Side-chain swaps in a minibinder for an ABM domain protein

The target is an ABM domain-containing protein from Eisenbacteria bacterium.

Target sequence: MLVIVWEFVVKPERSEDFESLYREDGAWAELFRESPGFVSTTLMKDLKLPLRYMVADRWTSEEAFEEFKRSHAERYQALDLRCQRFTERETELGRFDFVH

Starting minibinder: GVELLADISEEDEEYLKDAVDEAIESDSPADTLEFKLAGNPGAAAAVRAFLSGEIVPDRADYRGRQLFKRFNFIRILLAPRLQ

In silico complex, binder last:
């Protein structure tokens, strides 16, 4: 089970636009659900820094995520570029497996 | 390895950013990109340099990663049409 963790810093006054894309029923989730390897996406807002968010994306495997990116390359890249208009910075913090 | 990121002008980079921003909102992104590149020879030359491997954005920094994403989007949409 793969978890990809992202940090976002959102532009002033663009939080609503950003959230509409990244919430669990938003544009990213809709696109990801086309893949049988997608599990879930979770949007978290920093309690102290109002423009800072964390996103945790869960996939069945890294291979499933990479295959999704290949098979949906145009739509994935277009949505990523659209989302960047609302953010100051996007950082992939890491990729993790669940420890049991 | 060729360090060609510095060879794209700020003006051409901004044009590409604006062209991509317009294309992602259009009904026909590939047609929009083709039209916009036809209007700016410098930007079009930069795209061809990326496609040939002469320009390799430095993905160690944020600006380079963003430029790479824009070039990659253009490649995905236009490479089938260019050859």
């Amino acid at each position: 089970m793969l978890v990809i963790v992202w940090e976002f810093v959102v532009k002033p006054e663009r939080s609503e636009d950003f959230e509409s894309l990244y919430r669990e029923d938003g544009a990213w989730a809709e696109l990801f659900r086309e893949s049988p390897g997608f599990v879930s996406t979770t949007l978290m807002k920093d309690l102290k820094l109002p423009l800072r968010y964390m996103v945790a994306d869960r996939w069945t495997s890294e291979e499933a995520f990479e295959e999704f990116k290949r098979s949906h390359a145009e739509r994935y890249q277009a949505l990523d570029l659209r989302c960047q208009r609302f953010t100051e910075r996007e950082t992939e913090l890491g990729r993790f497996d669940f420890v049991h | 390895g060729v360090e060609l990121l510095a060879d794209i002008s700020e003006e051409d980079e901004e044009y590409l950013k604006d062209a991509v921003d317009e294309a992602i909102e259009s009904d026909s992104p590939a047609d929009t990109l083709e039209f916009k590149l036809a209007g700016n020879p410098g930007a079009a030359a930069a795209v061809r340099a990326f496609l040939s491997g002469e320009i390799v954005p430095d993905r160690a920094d944020y600006r380079g990663r963003q430029l790479f994403k824009r070039f990659n989007f253009i490649r995905i949409l236009l490479a089938p049409r260019l050859q």

All structures and binding effects here come from computation, not measurement.

The binder is first changed by Ile24Ala + Leu77His, and what follows is a large predicted loss of binding. Ile24, on the binder's first helix, rests against target Ala78, Leu81 and Arg82, while Leu77, on its fourth, lies against target Glu74. The mutant has no reliable placement on the target, perhaps because small alanine and polar histidine weaken both hydrophobic contacts.

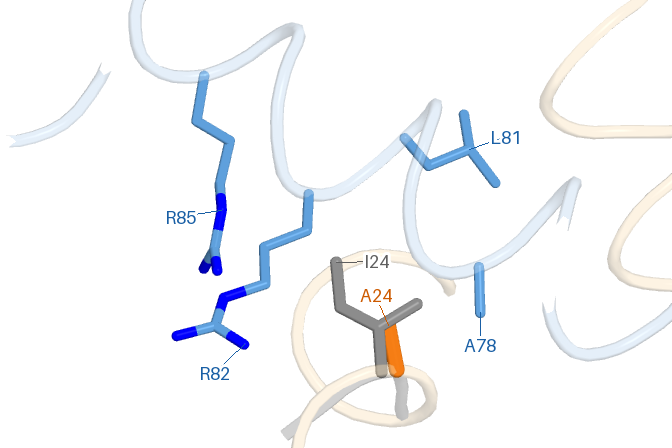
Ile24Ala overlaid on the earlier pose near target Ala78, Leu81 and Arg82, with the old side chain gray, the new one orange and target residues blue. Each close-up shows one of several predicted models, with close polar atoms joined by dashes; the text counts only contacts that most of the models share.

The Asn72Leu + Phe73Trp mutant shows much poorer predicted binding than the start. On the fourth helix, Asn72 only grazes target Gln77, but Phe73 sits against target Gln77, Ala78 and Leu81. Tryptophan may be too bulky there, though the mutant's position is too uncertain to tell.

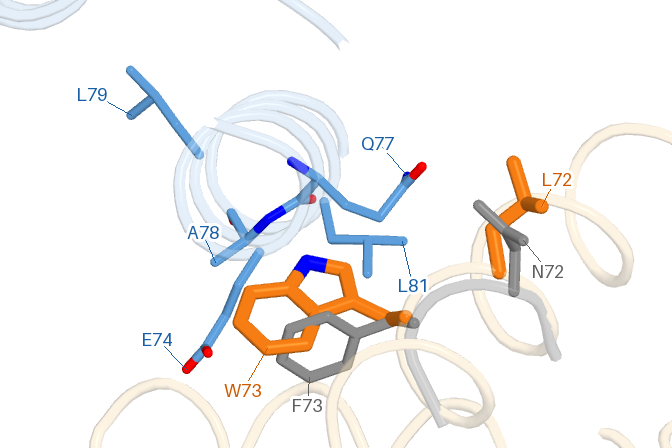
Asn72Leu + Phe73Trp overlaid on the earlier pose near target Gln77, Ala78 and Leu81.

Tyr62Lys + Ile76Phe is predicted to impair binding. At one end of the fourth helix, Tyr62 leans on target Arg89 and Glu90 and hydrogen-bonds to the latter; further along, Ile76 meets target Ala73 and Glu74. The new contacts are unclear, but Arg89 could repel lysine, and phenylalanine could crowd its neighbors.

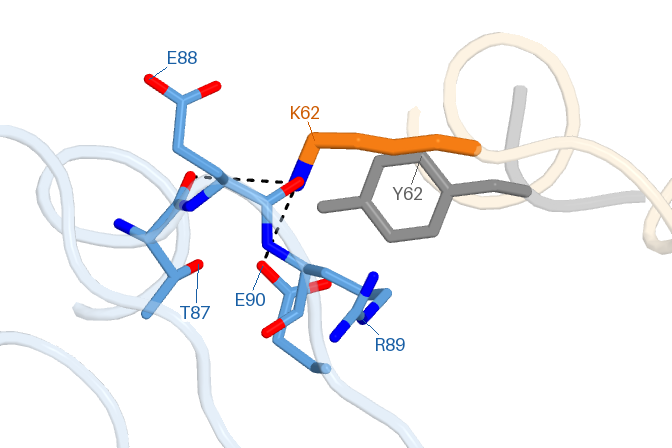
Tyr62Lys beside target Arg89 and Glu90.

Gln66Arg + Leu77Glu behaves as a badly compromised binder in the predictions, with no settled pose. Gln66, also on the fourth helix, originally hydrogen-bonds to target Gln84. Replacing Leu77 with glutamate would put a negative charge beside target Glu74, a plausible source of repulsion.

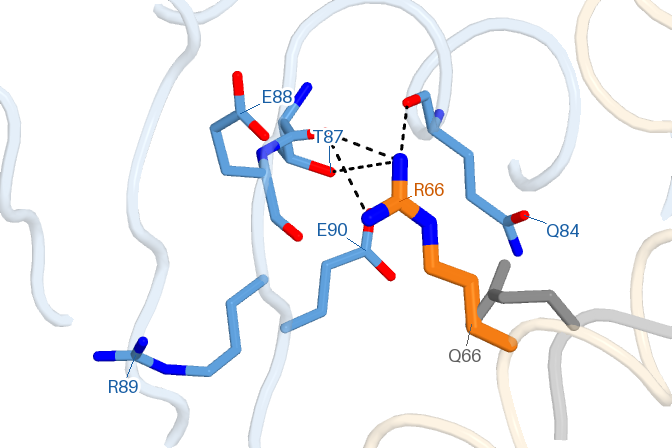
Gln66Arg beside target Gln84, Thr87 and Glu88.

With Ile24Trp + Gln66His, predicted binding falls sharply and the placement is again uncertain. Tryptophan may overfill the binder's spot against target Leu81, while histidine may miss the hydrogen bond to target Gln84.

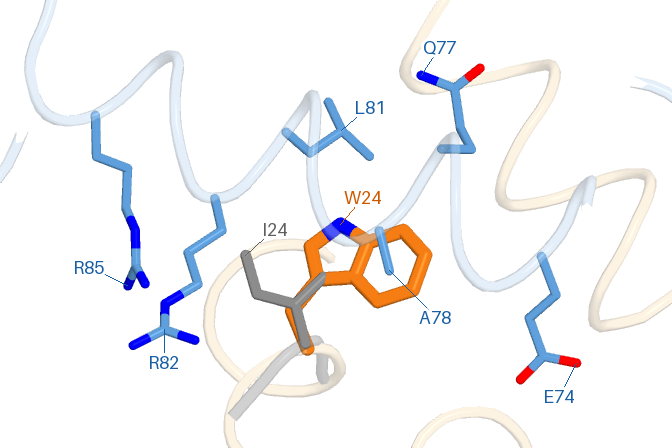
Ile24Trp overlaid on the earlier pose near target Ala78, Leu81 and Arg82.

The Ile24Tyr + Ile76Leu mutant shows poorer predicted binding, without a dependable pose. Leucine merely moves a branch of the side chain facing target Ala73 and Glu74. Tyrosine is the bigger change, bringing a rigid ring that may fit badly against target Ala78 and Leu81.

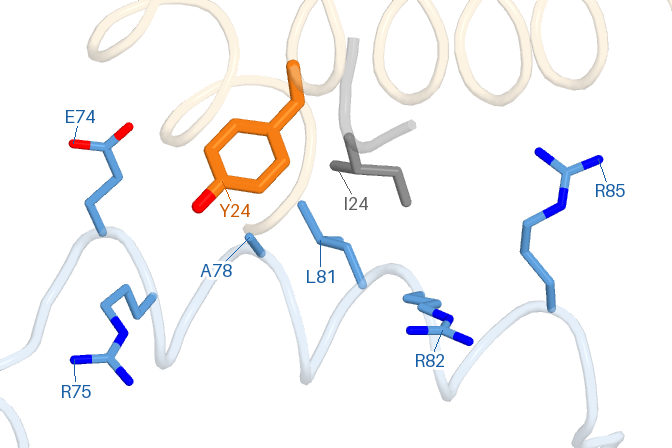
Ile24Tyr beside target Ala78, Leu81 and Arg82.

Ile24Phe + Lys69Asn is expected to impair binding severely. Lys69, on the binder's fourth helix, forms a salt bridge with target Asp80, which short, neutral asparagine cannot reproduce. That loss or another ring at position 24 could explain why the mutant finds no clear position.

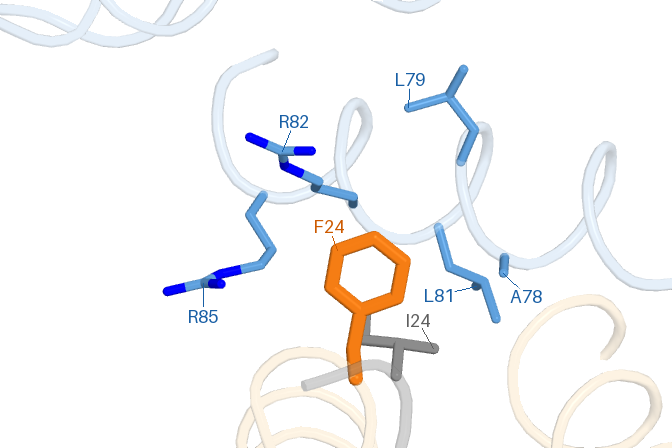
Ile24Phe beside target Ala78, Leu81 and Arg82.

Glu25Lys + Phe73Tyr is modelled as a far weaker binder, with unresolved contacts. Glu25, on the first helix, forms salt bridges with target Arg82 and Arg85, so lysine likely turns attraction into repulsion. Tyrosine also adds a hydroxyl to the ring that lay against target Ala78 and Leu81.

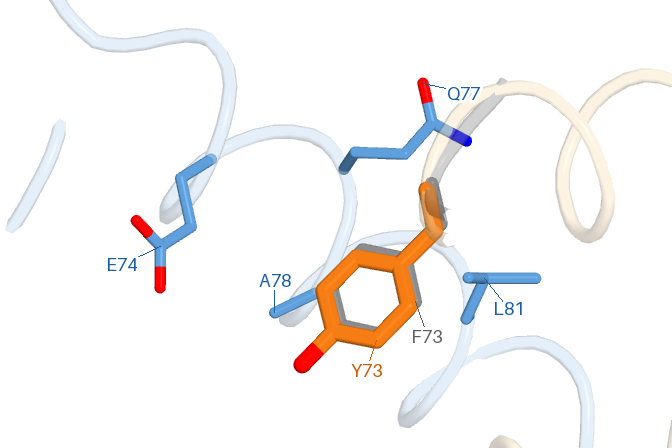
Phe73Tyr beside target Gln77, Ala78 and Leu81.

Changing the binder by Glu25Ala + Arg65Phe lowers predicted binding and leaves the pose in doubt. Arg65, on the fourth helix, has no consistent contact with the target. Suspicion therefore falls on alanine, which can form neither of Glu25's salt bridges.

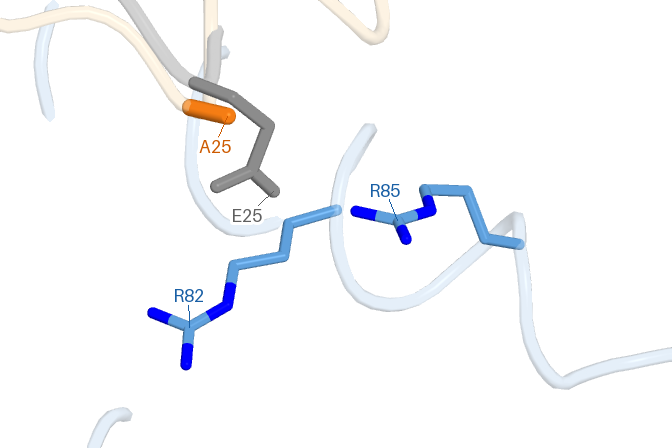
Glu25Ala beside target Arg82 and Arg85.

The Ile24Pro + Tyr62Arg mutant shows far poorer predicted binding and no reliable placement. Proline lacks the backbone hydrogen a helix needs and may distort the binder's first helix. Arginine, like lysine before it, brings a positive charge toward target Arg89.

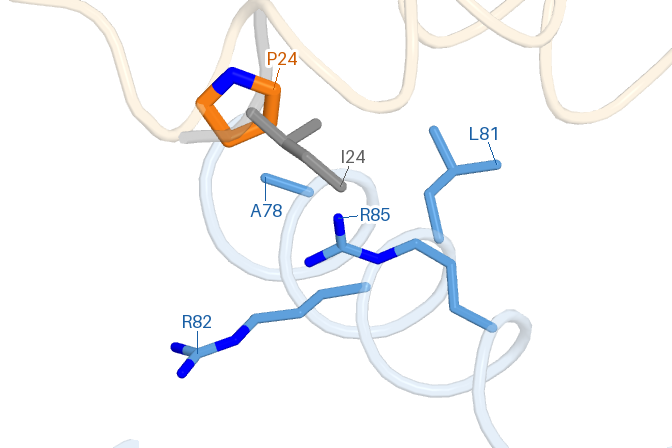
Ile24Pro overlaid on the earlier pose near target Ala78, Leu81 and Arg82.

Val2Ala + Ile76Arg is predicted to weaken binding greatly, and its contacts cannot be read. Val2 sits in a binder loop with no lasting hold on the target. Arginine might seem a good partner for target Glu74, but it may cover target Ala73 less well than a compact hydrophobic side chain.

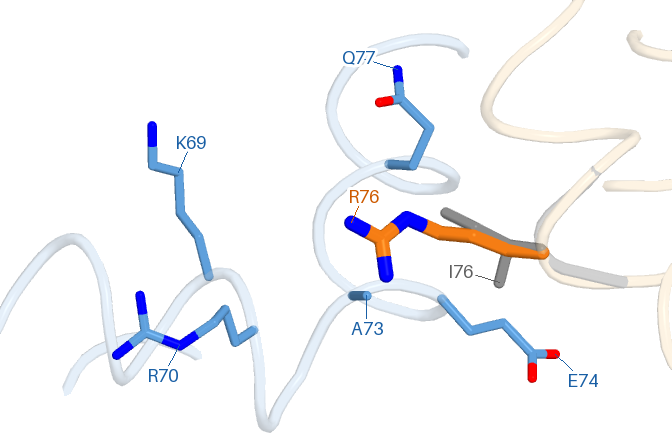
Ile76Arg overlaid on the earlier pose near target Ala73, Glu74 and Gln77.

Tyr62Glu + Gln66Arg behaves as a greatly improved binder in the predictions. Glu62 keeps contact with target Arg89, whose charge it complements, and hydrogen-bonds to the backbone of target Glu90. Where Gln66 bonded only to target Gln84, Arg66 lies against that residue and hydrogen-bonds to the backbones of Gln84, Thr87 and Glu88, as well as the Thr87 side chain. Arginine's long reach and several hydrogen-bond donors suit such exposed backbone.

Elsewhere, binder Lys69 gains a salt bridge with target Glu90, Ile76 shifts toward target Gln77, and Glu25 stops resting on target Arg85 but keeps its salt bridges. Neither swap can take sole credit, and Arg66's earlier poor showing may reflect its pairing with Leu77Glu. This becomes the best design so far, and both swaps carry forward.

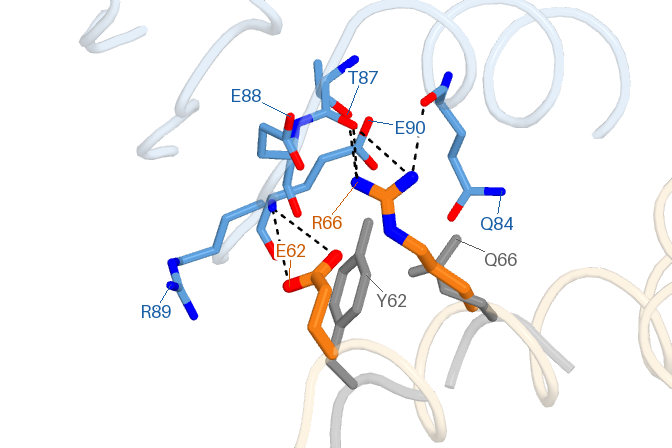
Tyr62Glu + Gln66Arg beside target Gln84, Thr87, Glu88, Arg89 and Glu90.

The new design is changed by Arg59Leu + Ala79Gly, and predicted binding drops steeply. Neither binder residue touches the target consistently, so contacts do not explain the result. Glycine may loosen the fourth helix, or the loop may need Arg59.

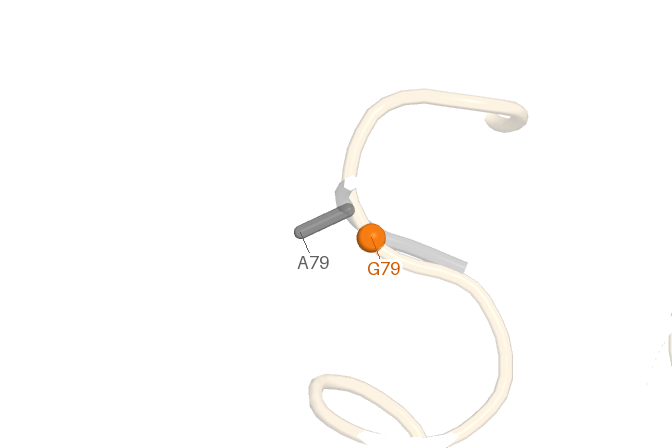
Ala79Gly overlaid on the earlier pose, with no target residue close enough to draw.

The Ile24Ser + Phe73Arg mutant shows much poorer predicted binding than the best design so far. Both original residues press on target Ala78 and Leu81, and Ile24 now also makes a backbone hydrogen bond with target Arg82. Polar replacements presumably undo this shared hydrophobic patch, and no clear pose emerges.

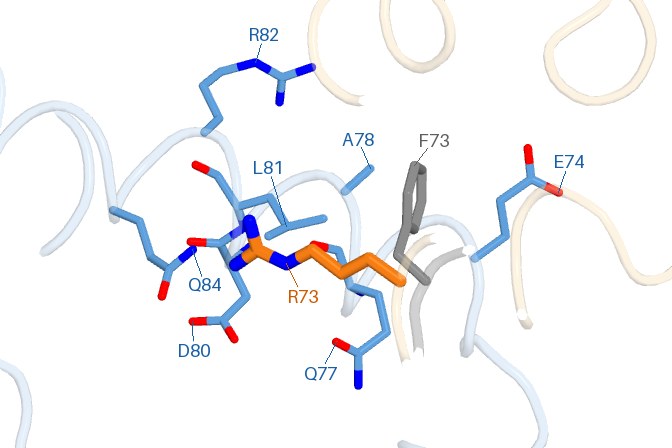
Phe73Arg overlaid on the earlier pose near target Gln77, Ala78 and Leu81.

Glu25Lys + Glu62Asp is expected to do great harm to binding, and the placement is uncertain. Lysine again reverses the charge facing target Arg82 and Arg85. Aspartate keeps its charge but is a carbon shorter, so it may not reach the backbone of target Glu90.

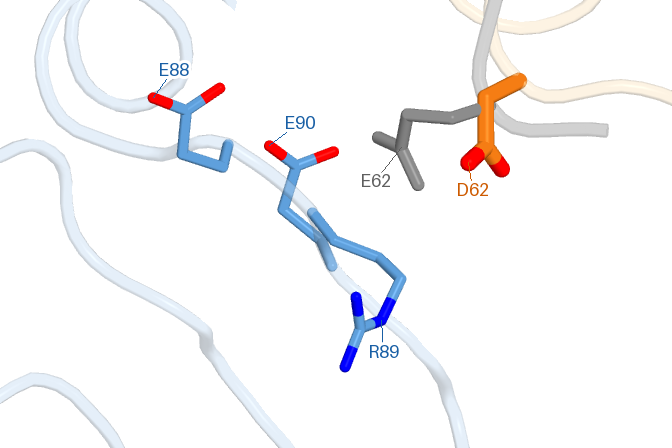
Glu62Asp beside target Glu88, Arg89 and Glu90.

Lys69Gln + Phe73Leu is predicted to be a much weaker binder, with no settled position. Neutral glutamine cannot keep Lys69's salt bridges to target Asp80 and Glu90. Leucine stays hydrophobic but may cover less of target Gln77, Ala78 and Leu81 than the ring does.

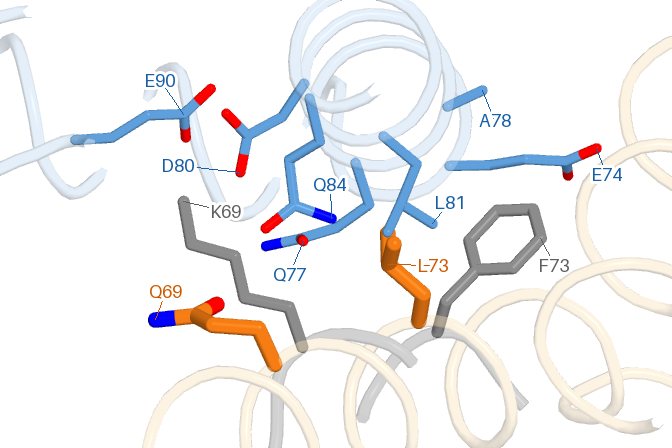
Lys69Gln + Phe73Leu overlaid on the earlier pose near target Asp80, Leu81 and Glu90.

After Ile24Leu + Phe73Ile, predicted binding suffers heavily and the pose is unreliable. Both swaps preserve hydrophobic character, which suggests that the patch around target Ala78 and Leu81 is particular about shape too.

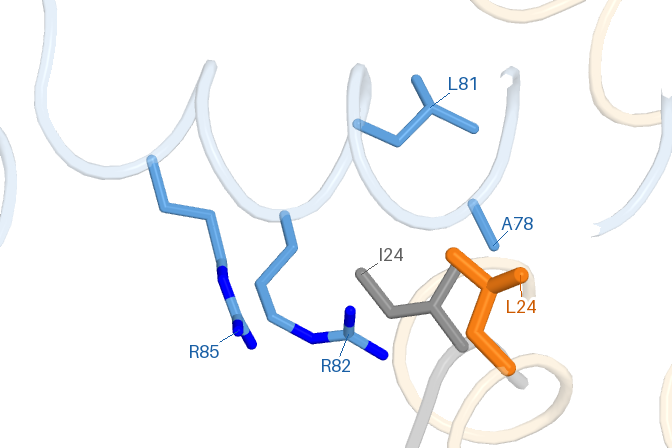
Ile24Leu overlaid on the earlier pose near target Ala78, Leu81 and Arg82.

The Val20Leu + Ile24Tyr mutant shows far poorer predicted binding. Val20 sits one helical turn from Ile24 and also touches target Leu81. Enlarging both may push the binder's first helix away, though no trustworthy pose confirms it.

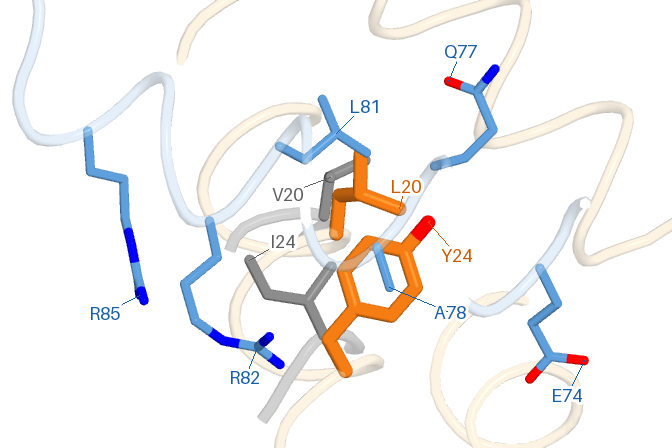
Val20Leu + Ile24Tyr overlaid on the earlier pose near target Ala78, Leu81 and Arg82.

Lys36Tyr + Ile76Leu is predicted to improve binding greatly. Position 36, on the binder's second helix, has no regular target contact before or after. Ile76 lay against target Ala73 and Gln77, whereas Leu76 meets Ala73 and Glu74, and binder Phe73 gains a backbone hydrogen bond with target Gln77. Leucine may seat the helix better and tyrosine may help the fold, but their effects cannot be separated. Leu76's earlier setback came in another background and alongside Ile24Tyr, the likelier culprit. Both swaps are kept.

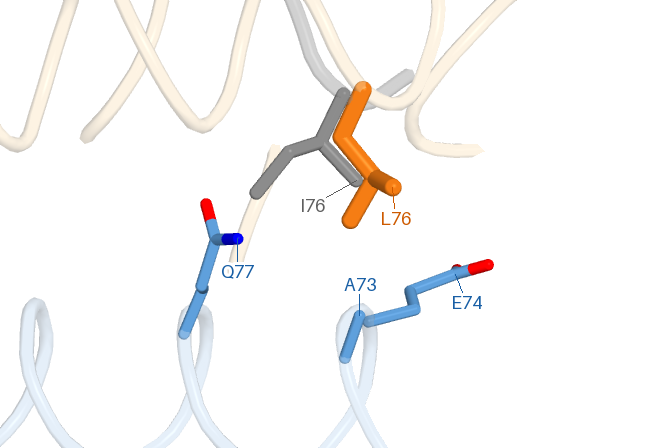
Ile76Leu beside target Ala73, Glu74 and Gln77.

That mutant is the best overall. It carries Lys36Tyr + Tyr62Glu + Gln66Arg + Ile76Leu, has a confidently modelled interface, and is predicted to bind far better than the start.

Final sequence: GVELLADISEEDEEYLKDAVDEAIESDSPADTLEFYLAGNPGAAAAVRAFLSGEIVPDRADERGRRLFKRFNFIRLLLAPRLQ

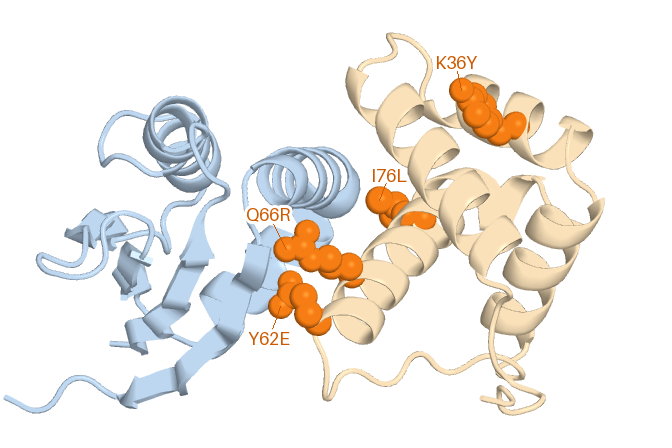
The final complex, with the target pale blue, the binder pale orange and side chains that differ from the start as orange spheres.

The predictions favor a closely fitted hydrophobic center, with binder Val20, Ile24 and Phe73 gathered around target Leu81, and Leu76 and Leu77 along the Ala73–Glu74 stretch of the same target helix. Around it they favor complementary charges: binder Glu25 facing target Arg82 and Arg85, Lys69 bridging target Asp80 and Glu90, and Glu62 beside target Arg89. Position 66 suits a long hydrogen-bond donor such as arginine, able to reach the target backbone at Gln84, Thr87 and Glu88.

Because the swaps came in pairs, lessons about single positions remain inferences. Still, the predictions argue against changing the size or shape of binder Ile24 and Phe73, removing the charge at 25 or 69, placing a positive charge at 62, or making 76 or 77 polar.